Designing a nanobody against a Reinekea PPC domain

How can a binder satisfy charged and greasy side chains on the same surface? This site on a PPC domain-containing protein from Reinekea sp. lies mostly on strands, where an aspartate and several polar residues mingle with leucines and phenylalanines. All structures and outcomes here are computed, so experiments could show different effects on binding.

Target sequence: QELHYGPVPIAMQSDFLASITGTHDADLYVRFSSSPSTTSYDCRPYNSGSLETCALTAPAGTSSAYVMVRGYSAQASDFELTLTYFPE

Starting nanobody: EVQLVESGGGLVQAGGSLRLSCAASGRTDSIFTVGWFRQAPGKERTFVARIRWEDGGTYYADSVKGRFTISRDNAKNTVYLQMNSLKPEDTAIYYCAARVIGSRGVFEEYWGQGTQVTVSS

The two are predicted to dock like this:
Amino acid sequence: QELHYGPVPIAMQSDFLASITGTHDADLYVRFSSSPSTTSYDCRPYNSGSLETCALTAPAGTSSAYVMVRGYSAQASDFELTLTYFPE
Amino acid sequence: EVQLVESGGGLVQAGGSLRLSCAASGRTDSIFTVGWFRQAPGKERTFVARIRWEDGGTYYADSVKGRFTISRDNAKNTVYLQMNSLKPEDTAIYYCAARVIGSRGVFEEYWGQGTQVTVSS
């Protein structure tokens, strides 16, 4: 199960934080400028507890961020996605 | 919680230099960036420079590139702003700010009280 979010408008060279909580079964992927996949991302944290985070600084020339949340099974996953970002 | 204390402000002639210091204390292991902002009288606070805590990456406003250098002393949890070739338009209150990754996965910001820099002709 893949849920895609974005584009999220961001200022270049700004700080971006994505986090998920609630379930251990969801994985977080973040990529600037285009949608992430399981093999293409700028940040993919390991699930080491109930909280996964990606804290990144957008490169120069970047105006958007994309987020994917991926469940590991056919069962529904409960999670809370929080994005902290700074638009232009 | 993070506490920030600025020092090093003062009066300086145009063309001169000053070094500002920002000492961080408290839960400094959660800091993502520390930066400097400034506010001239009657104007909005604007970004000057910031440094990433873990890897030392630096970012500057265009108006200060080549003149200001931000750096960090890891041993002292202190961030410096070296200001060279100062101009009257650099006159402002300079604030140190830390951006911290909070326990619920959101950024939290902590601010110092500010230090005055006055550049005279």

Numbering runs sequentially along each chain, without an antibody scheme. Every edit is to the binder, and each variant is made from and compared with the best design so far.

1. What do T33R in CDR1 and V106Y in CDR3 do? Result: The variant ranks higher and becomes the best design so far. T33's hydrogen bond to target D15 becomes a salt bridge from R33, while binder R50 trades its own bridge to D15 for another hydrogen bond to target Q13. Y106 only grazes target L17, and binder R52 and Y59 loosen from target T57. These mixed changes single out neither edit.

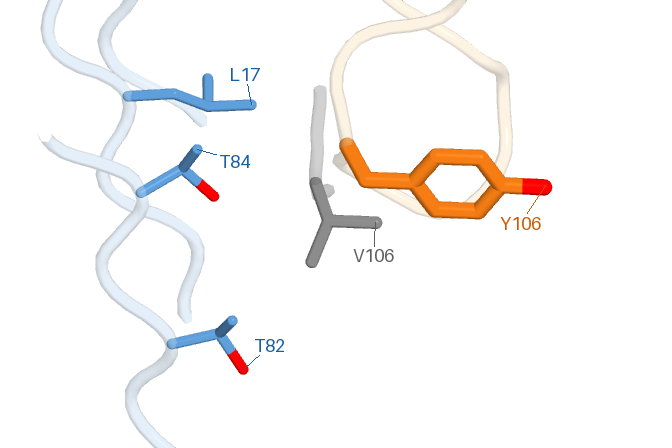
V106Y near target L17, T82 and T84, with the old side chain gray, the new one orange and target residues blue. Only one of the repeated predictions is pictured each time, with dashes for its possible hydrogen bonds; the description keeps to bonds found in a majority of the models.

2. What about R33Y, R50S in CDR2, and R99K and F107L in CDR3? Result: It ranks far lower, with no reliable placement on the target. R33 and R99 paired with target D15, R50 bonded to Q13, and F107 lay against target D15, F16, L17, A55 and T84. Disturbing so many contacts together obscures the cause.

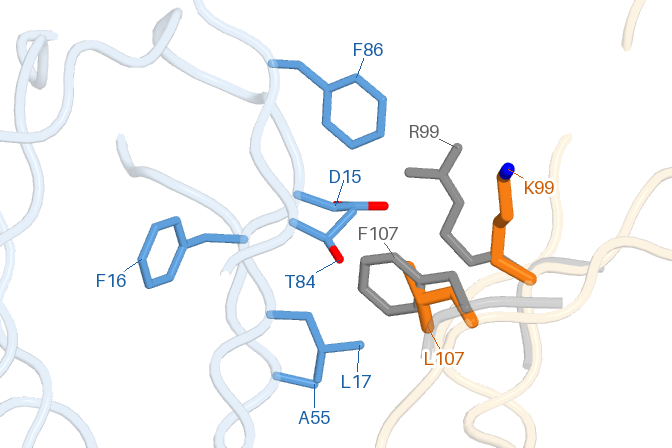
F107L and R99K overlaid on the earlier pose, with target D15, F16, L17 and F86.

3. How does R33Y fare with R99H, G105H and F107W in CDR3? Result: The set is expected to hurt greatly, and its pose is uncertain. Tyrosine and mostly neutral histidine are poor salt-bridge partners for target D15. Added bulk may also crowd position 107 and position 105, whose backbone bonded to target S19.

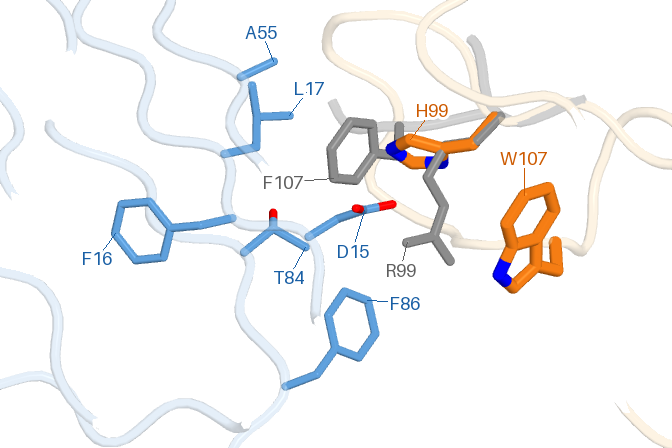
F107W and R99H overlaid on the earlier pose, with target D15, F16, L17 and F86.

4. What follows from R33S and V34M in CDR1, plus R104D and F107L in CDR3? Result: The ranking drops sharply, and no dependable pose emerges. Binder V34 and R104 had no lasting target contact, which points tentatively to the lost charge at 33 or the lost ring at 107.

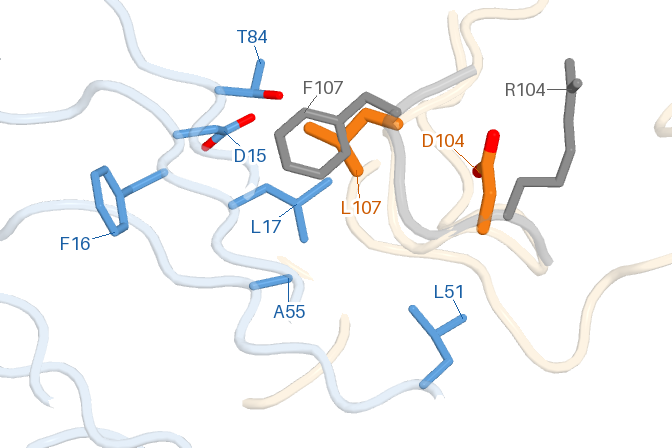
F107L and R104D overlaid on the earlier pose, with target F16, L17 and L51.

5. And R33S with only F107L? Result: This pair ranks far lower and cannot be placed with confidence. The edits at 34 and 104 are thus unnecessary for such a drop. Leucine is hydrophobic, but may not cover the patch around target F16 and L17 as a flat ring does.

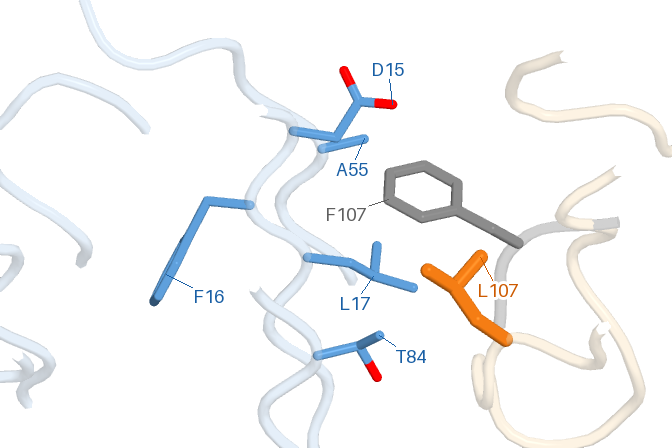
F107L beside target D15, F16, L17, A55 and T84.

6. What happens with F32P and R33L in CDR1, Y59K in CDR2, and F107L? Result: A large loss is predicted, with the docking unresolved. Binder F32 rested on target D15, A55 and L56, and Y59 on Q13. Three aromatic rings and a salt bridge go at once, and proline may also reshape CDR1.

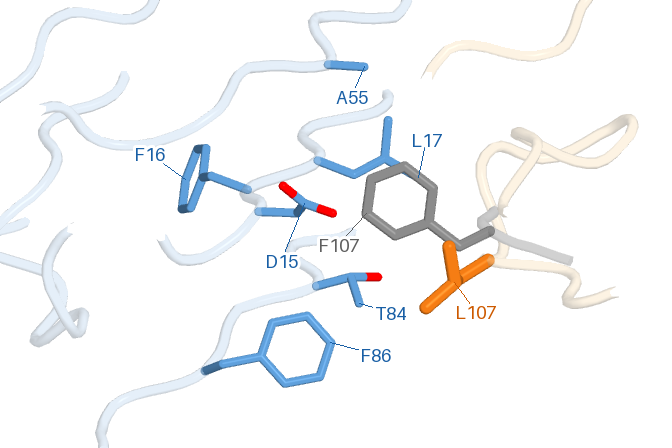
F107L overlaid on the earlier pose, with target F16, L17, T84 and F86.

7. How do R104D and F107L behave together? Result: The variant ranks much lower and lacks a credible pose, even with R33 intact. Since R104 had no stable contact, losing F107's packing is the likelier cause, though the charge reversal could contribute.

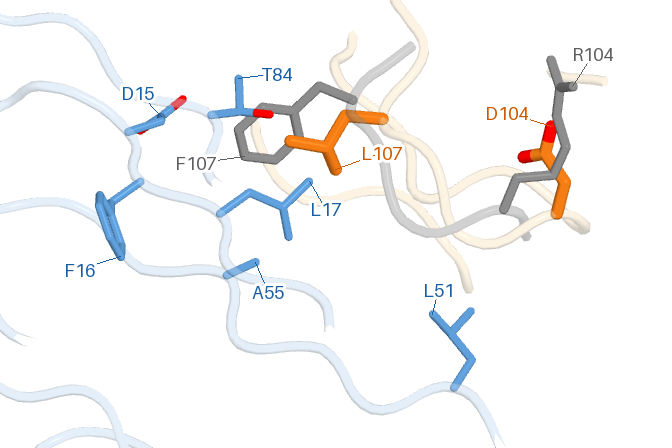
F107L and R104D overlaid on the earlier pose, with target F16, L17 and L51.

8. What about F32Y, R33Y, G105S and F107K? Result: These edits are expected to hurt badly, leaving the binder's position unclear. Lysine puts a charge where F107 met target F16 and L17, which may be costly. The other edits alter contacts with target D15, A55 and S19, so it cannot take sole blame.

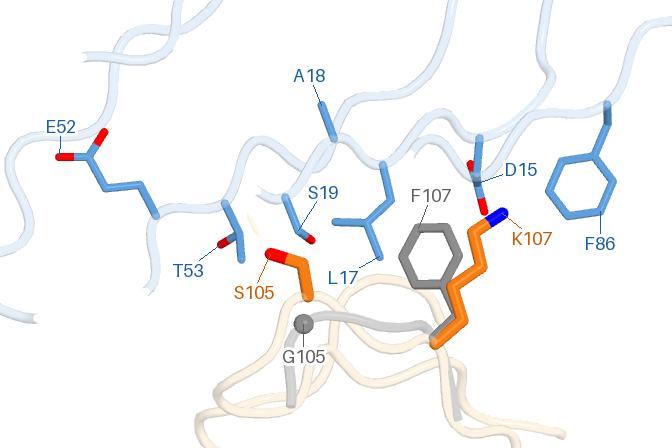
F107K and G105S overlaid on the earlier pose, with target D15, L17, S19 and F86.

9. What do Y59E and R104L change? Result: The ranking stays about level, and the edits are not kept. E59 gives up the tyrosine's contact with target Q13, and R50 loses a hydrogen bond there, while L104 just brushes target L51. New contacts from binder R33 and R52 to target T57, and from I101 to target T53, may compensate.

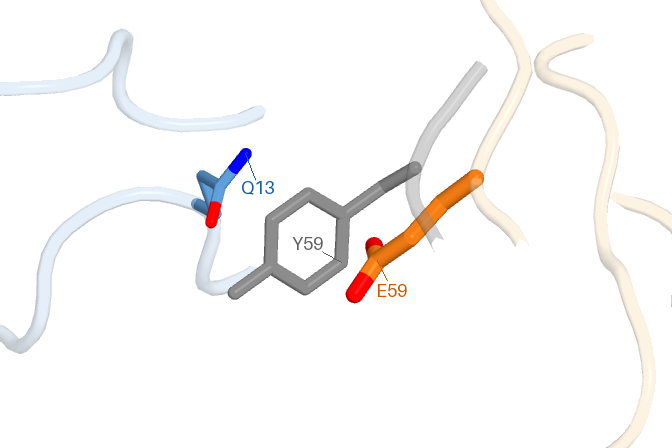
Y59E beside target Q13.

10. How about R33Y with R50T? Result: It ranks far lower, without a trustworthy pose. R33 paired with target D15, and R50 bonded to Q13's side chain and backbone. Both charges vanish, and threonine is probably too short to replace R50's bonds. Keeping F107 is evidently not enough.

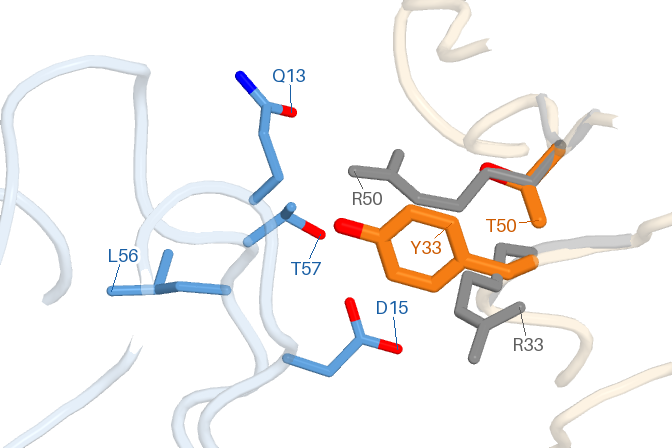
R33Y and R50T overlaid on the earlier pose, with target Q13, D15, L56 and T57.

11. What comes of I101L, R104K, G105S and Y106W, all in CDR3? Result: The variant falls far down the ranking, and its docking is uncertain. I101 touched target A55, G105 bonded to S19, and Y106 skimmed L17. The swaps look mild, but glycine permits backbone shapes that serine resists, so the loop may be distorted.

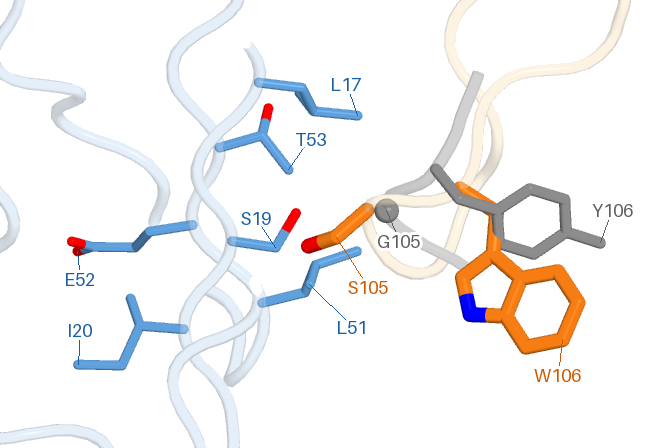
G105S and Y106W overlaid on the earlier pose, with target L17, S19, L51 and T53.

12. What about R52Y in CDR2 with R104V? Result: Little change is predicted, and neither edit is carried forward. R52 only skirted target A55, L56 and T57, whereas Y52 packs against and hydrogen-bonds to D15 and T57. V104, like the arginine, makes no lasting contact. Losing G105's bond to target S19 and one of R50's to Q13 may offset the gain.

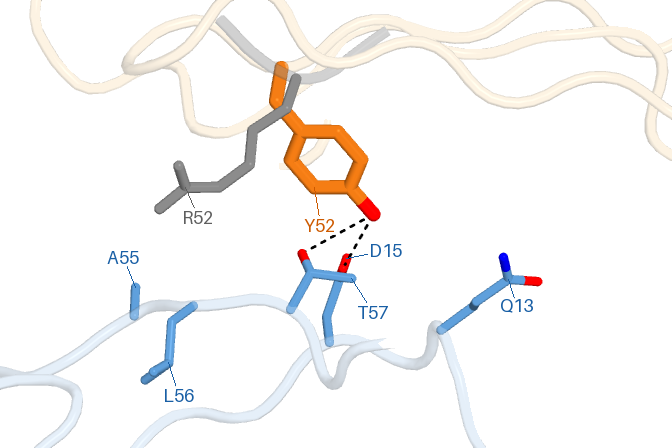
R52Y among target Q13, D15, A55, L56 and T57.

13. How do R33S, R104D, G105P and Y106V fare? Result: They are expected to hurt severely, and no pose is convincing. Besides the lost salt bridge to target D15, proline stiffens the loop and lacks a backbone NH, possibly disrupting G105's bond to target S19. The edits' shares cannot be separated.

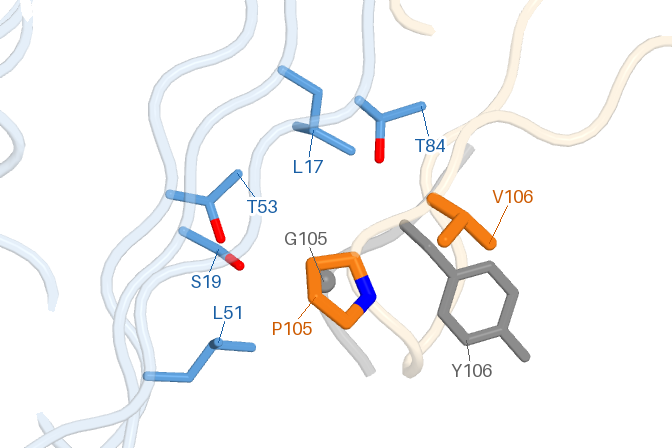
G105P and Y106V near target L17, S19, L51, T53 and T84.

14. What do F32Y and Y59D do? Result: The pair ranks far lower, with no secure placement. Because an acid at 59 was tolerated in variant 9, suspicion leans toward the hydroxyl added where F32 met target D15, A55 and L56. Aspartate is shorter than glutamate, however, and could also be responsible.

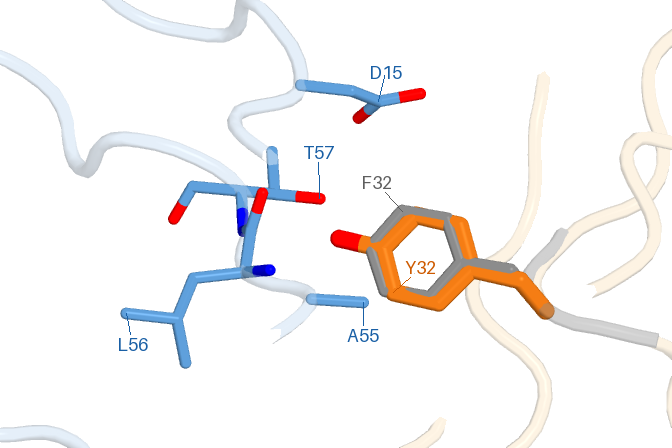
F32Y overlaid on the earlier pose, with target D15, A55, L56 and T57.

15. What about R52W with Y106V, F107L and E108Q in CDR3? Result: The ranking falls steeply, and the pose is undetermined. Binder R52 and Y106 touched the target only lightly, and E108 had no steady contact. Losing F107's ring is again a plausible cause, though tryptophan might crowd position 52.

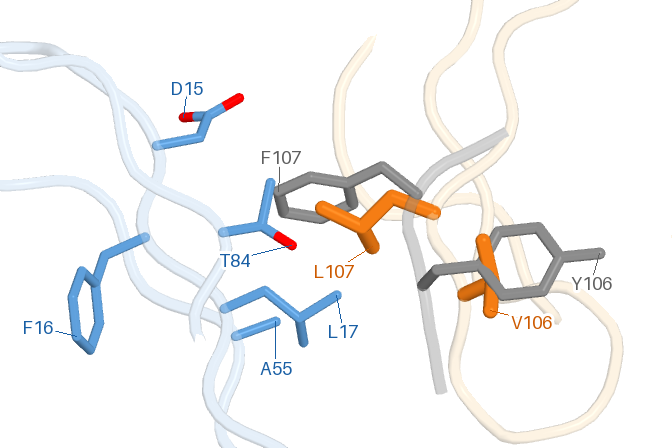
F107L and Y106V overlaid on the earlier pose, with target F16, L17 and T84.

16. What happens with R33S, E54D in CDR2, G102S in CDR3, and Y106V? Result: This variant ranks higher and becomes the best design so far. S33 hydrogen-bonds to target D15, so arginine is not required there. V106 lightly meets target L17, T82 and T84, while positions 54 and 102 still make no lasting contact. R50 settles against D15 but loses a bond to Q13, and framework F37 and F47 reach target E88 and Q13. The small serine may leave R50 more room, but no edit is isolated.

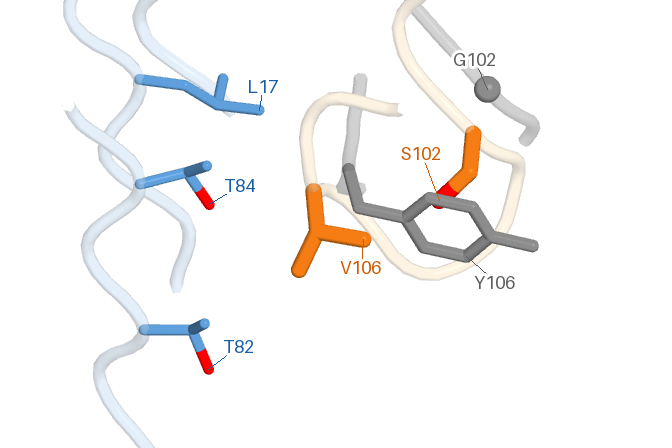
Y106V and G102S, with target L17, T82 and T84.

Variant 16 is the best overall and ranks far above the start, with moderate confidence in its predicted interface. With V106 restored, its net edits are T33S, E54D and G102S.

Final nanobody: EVQLVESGGGLVQAGGSLRLSCAASGRTDSIFSVGWFRQAPGKERTFVARIRWDDGGTYYADSVKGRFTISRDNAKNTVYLQMNSLKPEDTAIYYCAARVISSRGVFEEYWGQGTQVTVSS

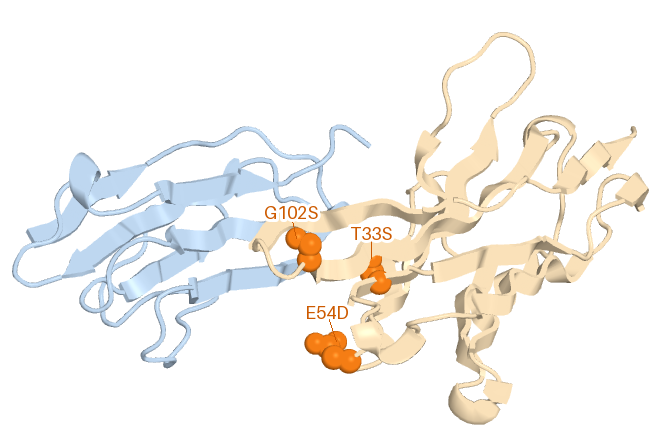
The final complex, with the target pale blue, the binder pale orange and side chains differing from the start as orange spheres.

What does this target want? The predictions favor arginines at binder positions 50 and 99, both bridging to target D15 and E88 in the final design, and a hydrogen-bond donor at 33 facing D15. They favor phenylalanine at 107 against target F16, L17, T84 and F86, phenylalanine at 32 against A55 and L56, and glycine at 105 beside S19. Positions 52, 59 and 104 tolerate some substitutions. Avoid replacing F32, R50, R99, G105 or F107, or putting tyrosine or leucine at 33: every such variant ranks far lower, although each also carries other edits.